# Mutating an antibody against a DjlA-domain protein

The target is a co-chaperone DjlA N-terminal domain-containing protein from Sandaracinus amylolyticus: MDFTQLNPQERLALAALVRTMLRLDRSYSSEESERLHAIAEELGDPEAFWEAIERAAQSVTNERELEAVTRGVTRPESRELMLDVLESVAAAEVESSAELKMLADLRALWNMPAPA

The starting binder is an antibody Fv: VH: QVQLVQSGAEVKKPGSSVKVSCKASGGIFDNDAYGWVRQAPGQGLEWVGSVLVKYDKTNYARKFQGRVTITADKSSNIAYMELTSLRFEDTAVYYCARSEVDEELSPLFYDPHGLDVWGQGTTVTVSS VL: QSALTQPPSASGSPGQSVTISCTGTYNRNYILGPQSWYQQHAGKVPKLMIFEVSKRPSGVPDRFSGSKSGNTASLTVSGLQAEDEADYYCSSWDIIQDQLVFGGGTKLTVL

Here is the predicted structure of the unmutated complex.
């Protein structure tokens, strides 16, 4: 599954989650920027990805709204894609405890096992 | 209506520091973000940094990191910008400006934007 | 180098429409985050004209409109009037570098 197979709600949720993770790690680096752009290319539609990031910045402005869009992701294959993307963003440099907690909370919300 | 009144003009020597104040009235200070924007003579607008007052969360332009400190005093409704190691090119008018913040907005989701109320500006001149 | 590029000048005659562009330039193809426009008359403080791409603050005439397509934002001033002669600055939040960025400004002349 790739980004082009996500529906609009799932794209919004992924974008909101990626944006949230980037803002947890204030040690911004050129490596994180390069990794995020590489992820946009790997997802197959960079323009749609950046448009979704922009929409998320405008429409998901608090934790309640983030939880709502996240709970709206119900397809297992979409959940797996999103976790893979988020783990790749978190691994761009040194993972923070806040990023690891975010991933664990998301797995708990989606009733998914911790990674091996 | 919110009004912003800034401290008066300053003349400083290179290597010294300046601290500009911005007194807010007519609103709820804790619910706002305060940005600092400067304008050198004949030049455009340049963002220096901002503070989200409720959470004391600051963001600084990379160019000024290490020499700027932005603070907010909730008890007096005053935002401050201190710039150290002054150079001749720091000569500018320094504006404070306010962005309204939704009370439910968390500091993680806030993006400084939409500066809708501006102070009168404080001229800082760096000369020997 | 500025991440937002504006033309240095624009002009129009009274009653015409003028559009000022604002394009992301630093290794980014897109303006990310909330986007705004500011008007500054000579010797005056800046005034917010447009926020969140296309919204007008109270008191801003509806002949000022904002839009965005891809990495380019636009301010359109229709029904141009003499008092519209000013410098215009776009701004946007860079959600990757966590920075507020201003464009270099556009001097609008009313002929």
């Amino acid at each position: 599954m790739d980004f082009t197979q996500l529906n609009p709600q799932e794209r919004l949720a992924l974008a909101a989650l990626v944006r949230t993770m980037l803002r947890l790690d204030r040690s911004y680096s050129s490596e994180e920027s390069e990794r995020l752009h590489a992820i946009a290319e790997e997802l197959g539609d960079p323009e749609a990805f950046w448009e979704a990031i922009e929409r998320a910045a405008q429409s998901v402005t608090n934790e309640r709204e983030l939880e709502a869009v996240t709970r709206g992701v119900t397809r297992p294959e979409s959940r797996e894609l999103m976790l893979d993307v988020l783990e790749s963003v978190a691994a761009a440099e040194v993972e923070s405890s806040a990023e690891l907690k975010m991933l664990a909370d998301l797995r708990a919300l989606w009733n998914m096992p911790a990674p091996a | 209506q919110v009004q912003l009144v800034q401290s008066g003009a300053e003349v400083k020597k290179p290597g010294s520091s300046v601290k500009v104040s911005c007194k807010a009235s007519g609103g709820i200070f804790d619910n706002d973000a305060y940005g600092w924007v400067r304008q050198a003579p004949g030049q455009g607008l340049e963002w220096v940094g901002s503070v989200l007052v409720k959470y004391d969360k600051t963001n600084y332009a990379r160019k000024f990191q290490g020499r700027v400190t932005i603070t907010a005093d909730k008890s007096s409704n005053i935002a401050y910008m201190e710039l150290t190691s002054l150079r001749f090119e720091d000569t500018a008018v320094y504006y404070c400006a306010r962005s309204e913040v939704d009370e439910e907005l968390s500091p993680l989701f806030y993006d400084p934007h939409g500066l809708d109320v501006w102070g009168q500006g404080t001229t800082v001149t760096v000369s020997s | 180098q500025s991440a937002l590029t504006q033309p240095p000048s624009a002009s129009g005659s009274p009653g015409q429409s003028v559009t000022i562009s604002c394009t992301g330039t630093y290794n980014r193809n897109y303006i990310l985050g909330p986007q705004s426009w500011y008007q500054q008359h000579a010797g005056k403080v800046p005034k917010l004209m447009i926020f969140e791409v296309s919204k007008r603050p109270s008191g801003v005439p509806d002949r000022f409109s904002g839009s965005k397509s891809g990495n380019t934002a636009s301010l359109t001033v229709s029904g141009l009037q003499a008092e519209d002669e000013a410098d215009y600055y776009c701004s946007s939040w860079d959600i990757i570098q966590d920075q507020l960025v201003f464009g270099g400004g556009t001097k609008l002349t009313v002929l």

The site has a basic patch (Arg19, Arg23, Arg26), nonpolar and aromatic side chains (Tyr28, Leu36, Trp50, Ile53), and a loop from Val60 to Asn62 leading into a helix. Target residues carry no prefix, while H: and L: mark the binder's heavy and light chains, each numbered sequentially.

All structures and outcomes here are computed predictions, untested by experiment. Each step mutates the baseline, the best design so far.

## Step 1: H:Glu104Gln/H:Leu108Tyr/H:Phe109Asp

All three positions are in CDR-H3. H:Glu104 forms a salt bridge with Arg64, H:Leu108 packs against Arg23 and Leu24, and H:Phe109 lies against Val60 through Glu63 and Leu66.

With these mutations, predicted affinity falls, so the baseline stays. The variant has no reliable pose. One plausible cost is putting a carboxylate where a ring rested, close to the acidic Glu63.

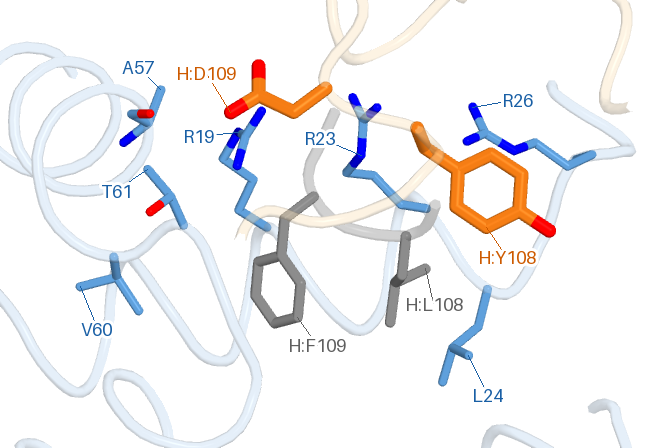
H:Phe109Asp and H:Leu108Tyr on the baseline pose near Arg23, Leu24, Val60 and Thr61, with old side chains gray, new ones orange and target residues blue. Here and below, any dashes link polar atoms that lie close in one sampled model; the text goes by what most predictions agree on, which may be fewer bonds.

## Step 2: H:Phe109Ile/H:Tyr110Gly/L:Asp98Tyr

Next to H:Phe109, H:Tyr110 makes a backbone hydrogen bond to Arg23. L:Asp98, in CDR-L3, pairs with Arg23 and Arg26.

In this variant, the binder's modelled hold is weaker, and it is dropped. No convincing pose emerges. Isoleucine lacks the ring's broad face, glycine may loosen the loop, and tyrosine removes a charge; any could contribute.

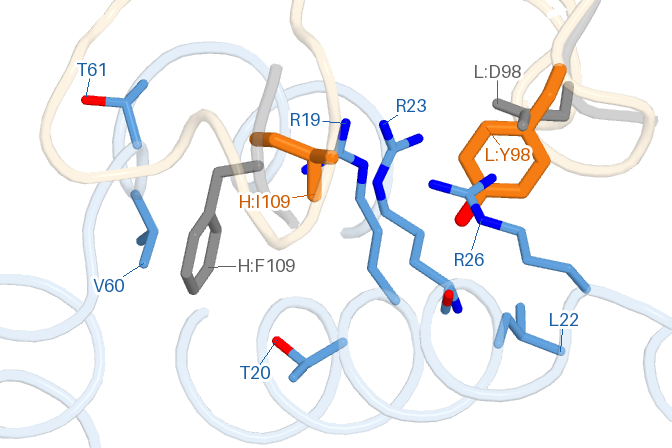
H:Phe109Ile and L:Asp98Tyr on the baseline pose, near Arg23, Arg26, Val60 and Thr61.

## Step 3: H:Leu108Ile/L:Leu32Tyr/L:Asp98Arg

H:Leu108 and L:Asp98 both meet Arg23, the leucine through packing and a backbone hydrogen bond. L:Leu32, in CDR-L1, has no lasting contact.

This combination is likely a setback and is discarded. Its placement is uncertain, but an arginine facing target arginines suggests charge repulsion.

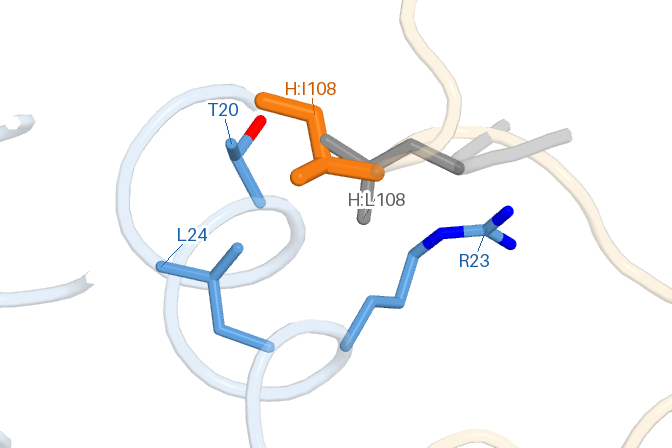
H:Leu108Ile beside Thr20, Arg23 and Leu24.

## Step 4: H:Leu108Thr/H:Phe109Tyr/H:Asp111Leu/L:Ile96Gln

Besides the leucine and phenylalanine, this step changes H:Asp111, which forms salt bridges with Arg19 and Arg23, and L:Ile96, which rests on Tyr28 and Leu36.

With these mutations, computed affinity drops, and the baseline holds. There is no dependable pose to inspect. Making packing residues more polar and a charged residue greasy probably mismatches both kinds of surface.

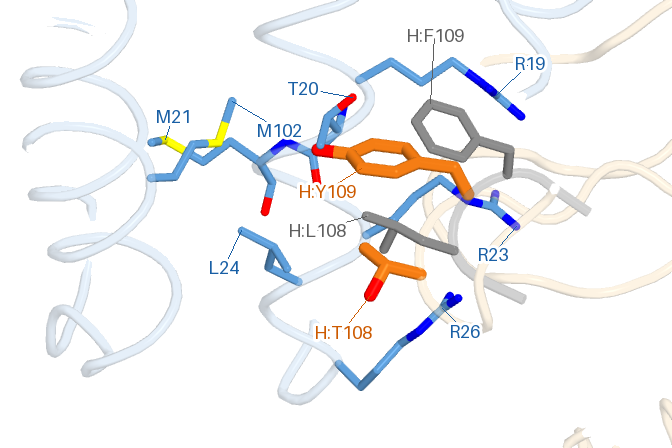
H:Phe109Tyr and H:Leu108Thr on the baseline pose, near Arg19, Thr20, Arg23 and Leu24.

## Step 5: H:Leu108Gln/H:Tyr110Leu/L:Trp93Glu/L:Ile96Trp

H:Leu108 and H:Tyr110 hydrogen-bond to Arg23, which L:Trp93 only grazes. L:Ile96 sits against Tyr28 and Leu36.

The variant's predicted hold is weaker, so it is set aside. The model cannot place it with confidence. Tryptophan may be too bulky at L:96, while losing aromatics elsewhere could reshape the loops.

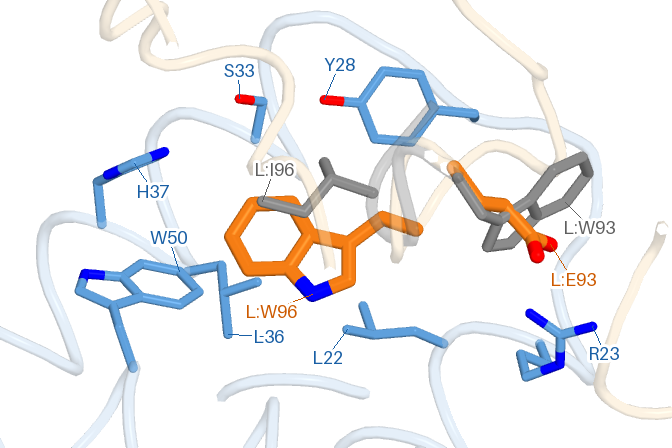
L:Ile96Trp and L:Trp93Glu on the baseline pose, near Arg23, Tyr28, Leu36 and Trp50.

## Step 6: H:Asp111Gly

This mutation removes the carboxylate that pairs with Arg19 and Arg23.

H:Asp111Gly is likely a setback, and the aspartate stays. The pose becomes unreliable after this one change, which suggests that the salt bridges help anchor CDR-H3. Glycine's flexibility may add to the cost.

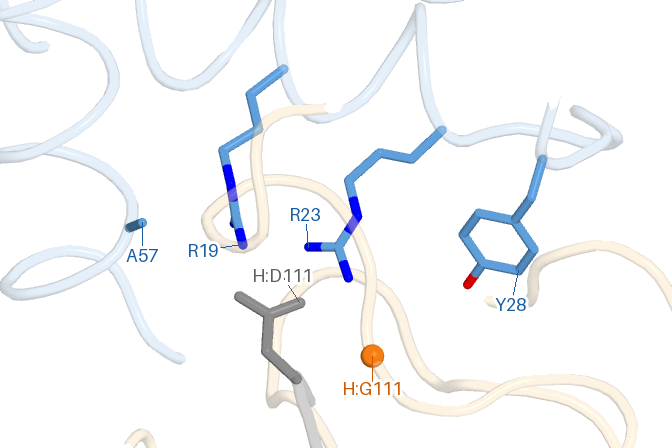
H:Asp111Gly with Arg19, Arg23, Tyr28 and Ala57.

## Step 7: H:Leu108Ala/H:Phe109Asp/L:Ile31Arg/L:Gln97Ala

The heavy-chain pair packs around Arg23 and the Val60 loop. L:Ile31 brushes Glu54, and L:Gln97 leans on Tyr28.

With these mutations, expected affinity falls, and none is kept. No clear binding arrangement appears. Lost nonpolar surface in CDR-H3 is a reasonable suspect, though the effects cannot be separated.

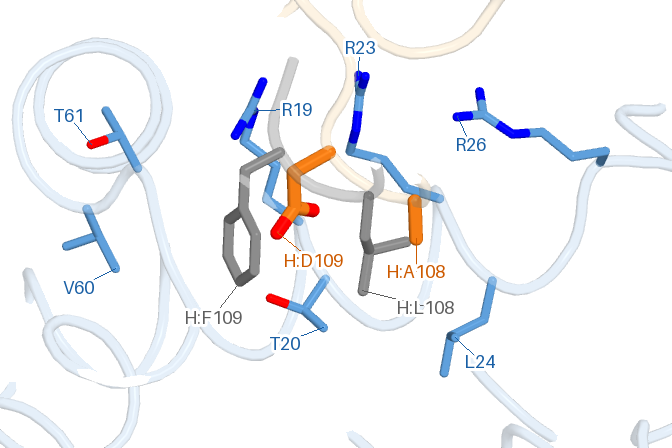
H:Phe109Asp and H:Leu108Ala on the baseline pose, near Arg23, Leu24, Val60 and Thr61.

## Step 8: L:Tyr30Lys

L:Tyr30 lies in CDR-L1 and makes no consistent contact with the target.

In the L:Tyr30Lys variant, the modelled hold is about the same, so the baseline stands. The lysine finds no steady partner either, which may explain the indifference. Nearby, L:Arg28 gains a backbone hydrogen bond to His37 and L:Asn29 a hydrogen bond to Ser33, without evident benefit.

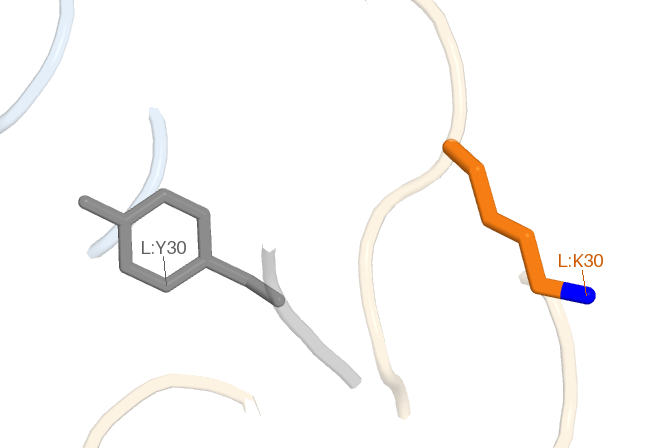
L:Tyr30Lys with the baseline laid onto the variant's pose and no target residue close enough to draw.

## Step 9: H:Phe109Leu/H:Asp111Ala/L:Tyr30Ile/L:Asp98Asn

H:Phe109 covers the Val60 loop, both aspartates pair with the basic patch, and L:Tyr30 has no regular partner.

This set is likely a setback and is not carried forward. Its pose is unresolved. Given step 6, losing H:Asp111 could be explanation enough, so this says little about the other mutations.

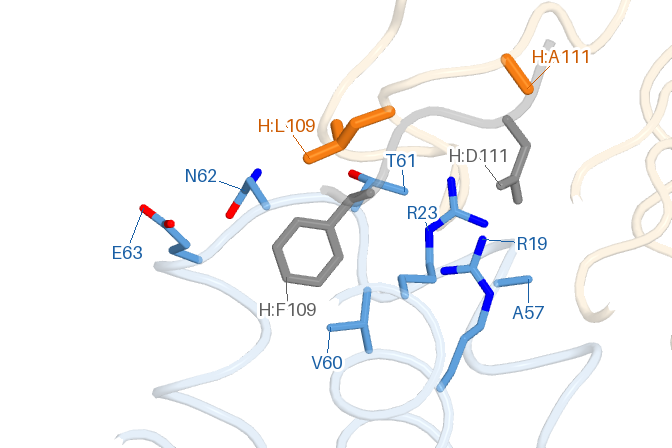
H:Phe109Leu and H:Asp111Ala on the baseline pose, near Arg19, Arg23, Val60 and Thr61.

## Step 10: H:Glu104Asp/H:Ser106Gly/L:Ile31Val

H:Glu104 pairs with Arg64, while H:Ser106 and L:Ile31 make only glancing contact with Thr61 and Glu54, respectively.

With these mutations, predicted affinity rises, and the variant becomes the baseline. H:Asp104 trades the salt bridge for a backbone hydrogen bond to Asn62, and H:Gly106 bonds backbone to backbone with Thr61. L:Val31 packs on Trp50, while L:Ile95 gains a backbone hydrogen bond to Arg19 and contact with Glu54. Smaller side chains may let the loops settle closer, though no single mutation can take the credit.

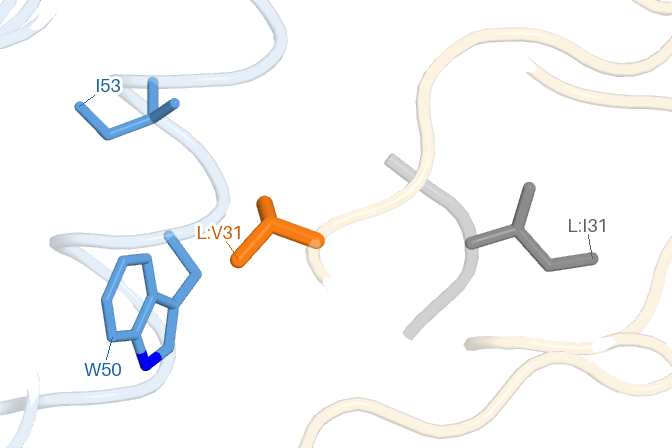
L:Ile31Val beside Trp50 and Ile53, with the previous baseline laid onto the variant's pose.

## Step 11: L:Arg28Lys/L:Ile96Leu/L:Gln97Ala/L:Asp98Asn

In the current baseline, L:Arg28 packs on His37 and makes a backbone hydrogen bond to Ser33. L:Ile96 touches Leu22, Tyr28, Leu36 and Ile53, L:Gln97 rests on Tyr28, and L:Asp98 pairs with Arg23.

In this variant, the computed hold is stronger, and all four mutations are kept. L:Lys28 both packs on and hydrogen-bonds to His37. L:Leu96 exchanges Leu22 for Trp50, and L:Ala97 still meets Tyr28. L:Asn98 lies against Arg23 without a salt bridge, and L:Ile95 loses its bond to Arg19. Better nonpolar fit may outweigh those losses; the charge at L:98 appears dispensable in this setting.

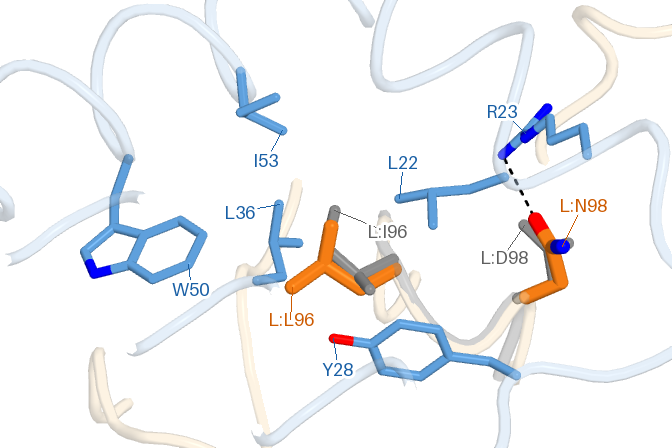
L:Ile96Leu and L:Asp98Asn among Leu22, Arg23, Tyr28, Leu36, Trp50 and Ile53.

## Step 12: L:Ala97Leu

L:Ala97 presents just a methyl side chain beside Tyr28.

L:Ala97Leu is likely a setback, so alanine remains. Leucine still packs on Tyr28, but L:Ile95 loses contact with Glu54 and Ala57. The branched bulk probably shifts CDR-L3, costing packing elsewhere along the loop.

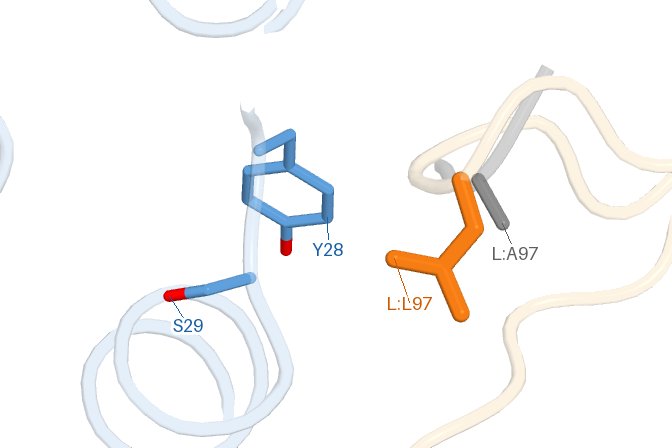
L:Ala97Leu beside Tyr28 and Ser29.

## Step 13: H:Leu108Tyr/H:Phe109Met/L:Ile95Val

H:Leu108 holds Arg23, H:Phe109 covers the Val60 loop and Leu66, and L:Ile95 now packs against Arg19, Glu54 and Ala57.

With these mutations, predicted affinity falls sharply, and the baseline is retained. No trustworthy pose remains. The replacements are all largely nonpolar, which hints that shape matters as well as hydrophobicity.

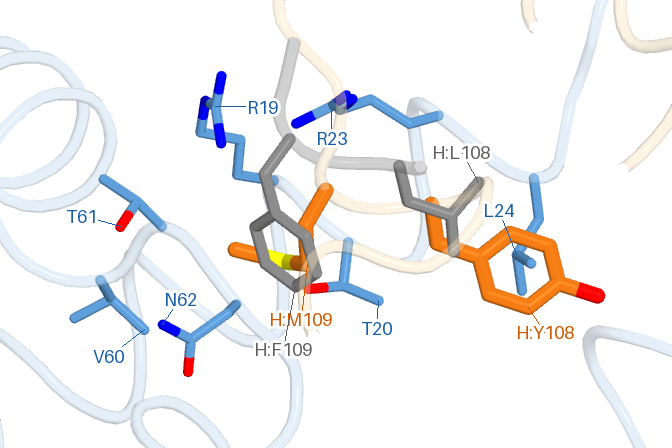
H:Phe109Met and H:Leu108Tyr near Arg19, Arg23, Leu24, Val60 and Thr61.

## Step 14: H:Leu105Val

H:Leu105 sits between H:Asp104 and H:Gly106 and packs on Thr61.

In the H:Leu105Val variant, the modelled hold is stronger, making it the new baseline. Valine only skims Thr61, but H:Phe109 gains a backbone hydrogen bond to Arg19. The shorter side chain may let CDR-H3 seat more favorably.

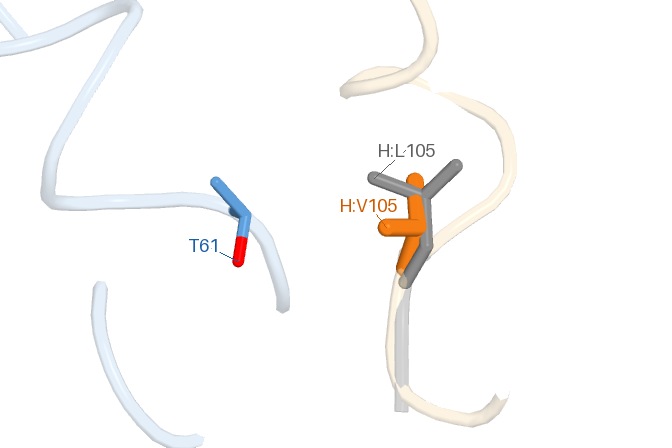
H:Leu105Val beside Thr61.

## The resulting design

The best design overall comes from step 14: VH: QVQLVQSGAEVKKPGSSVKVSCKASGGIFDNDAYGWVRQAPGQGLEWVGSVLVKYDKTNYARKFQGRVTITADKSSNIAYMELTSLRFEDTAVYYCARSEVDEDVGPLFYDPHGLDVWGQGTTVTVSS VL: QSALTQPPSASGSPGQSVTISCTGTYNKNYVLGPQSWYQQHAGKVPKLMIFEVSKRPSGVPDRFSGSKSGNTASLTVSGLQAEDEADYYCSSWDILANQLVFGGGTKLTVL

It carries H:Glu104Asp/H:Leu105Val/H:Ser106Gly and L:Arg28Lys/L:Ile31Val/L:Ile96Leu/L:Gln97Ala/L:Asp98Asn. It is predicted to be far better than the start, although its modelled interface is only moderately confident.

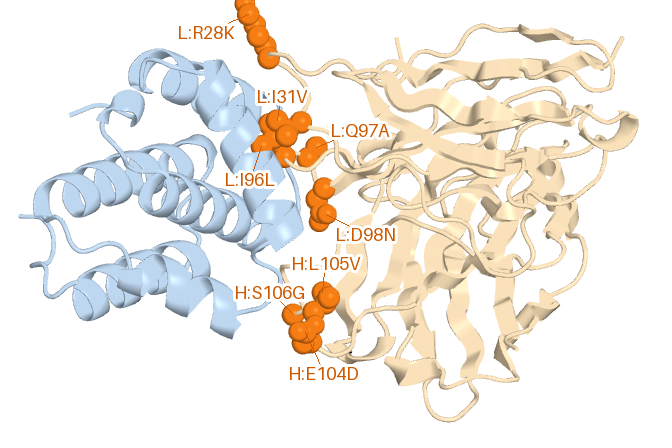
The final complex, with the target pale blue, the binder pale orange and side chains that differ from the start as orange spheres.

## What this target wants

The predictions favor a CDR-H3 that engages both the basic patch and the Val60 loop. The clearest case is aspartate at H:111, facing Arg19 and Arg23. H:Leu108 packs on Arg23 and Leu24, H:Phe109 covers the loop and Leu66, and H:Tyr110 adds a backbone hydrogen bond to Arg23. Every variant altering these three fares worse, though none is tested alone.

Compact residues are favored just upstream: valine at H:105, with aspartate at H:104 and glycine at H:106 making backbone hydrogen bonds to Asn62 and Thr61.

On the light chain, the predictions favor modest nonpolar side chains: L:Val31 on Trp50, L:Ile95 on Ala57, L:Leu96 among Tyr28, Leu36, Trp50 and Ile53, and L:Ala97 against Tyr28. Around them, L:Lys28 meets His37 and the framework residue L:Lys68 pairs with Glu54. Neutral asparagine is acceptable at L:98.

The predictions argue against removing the H:111 carboxylate or putting leucine at L:97. More tentatively, they discourage charge at H:109, arginine at L:98 and a large aromatic at L:96.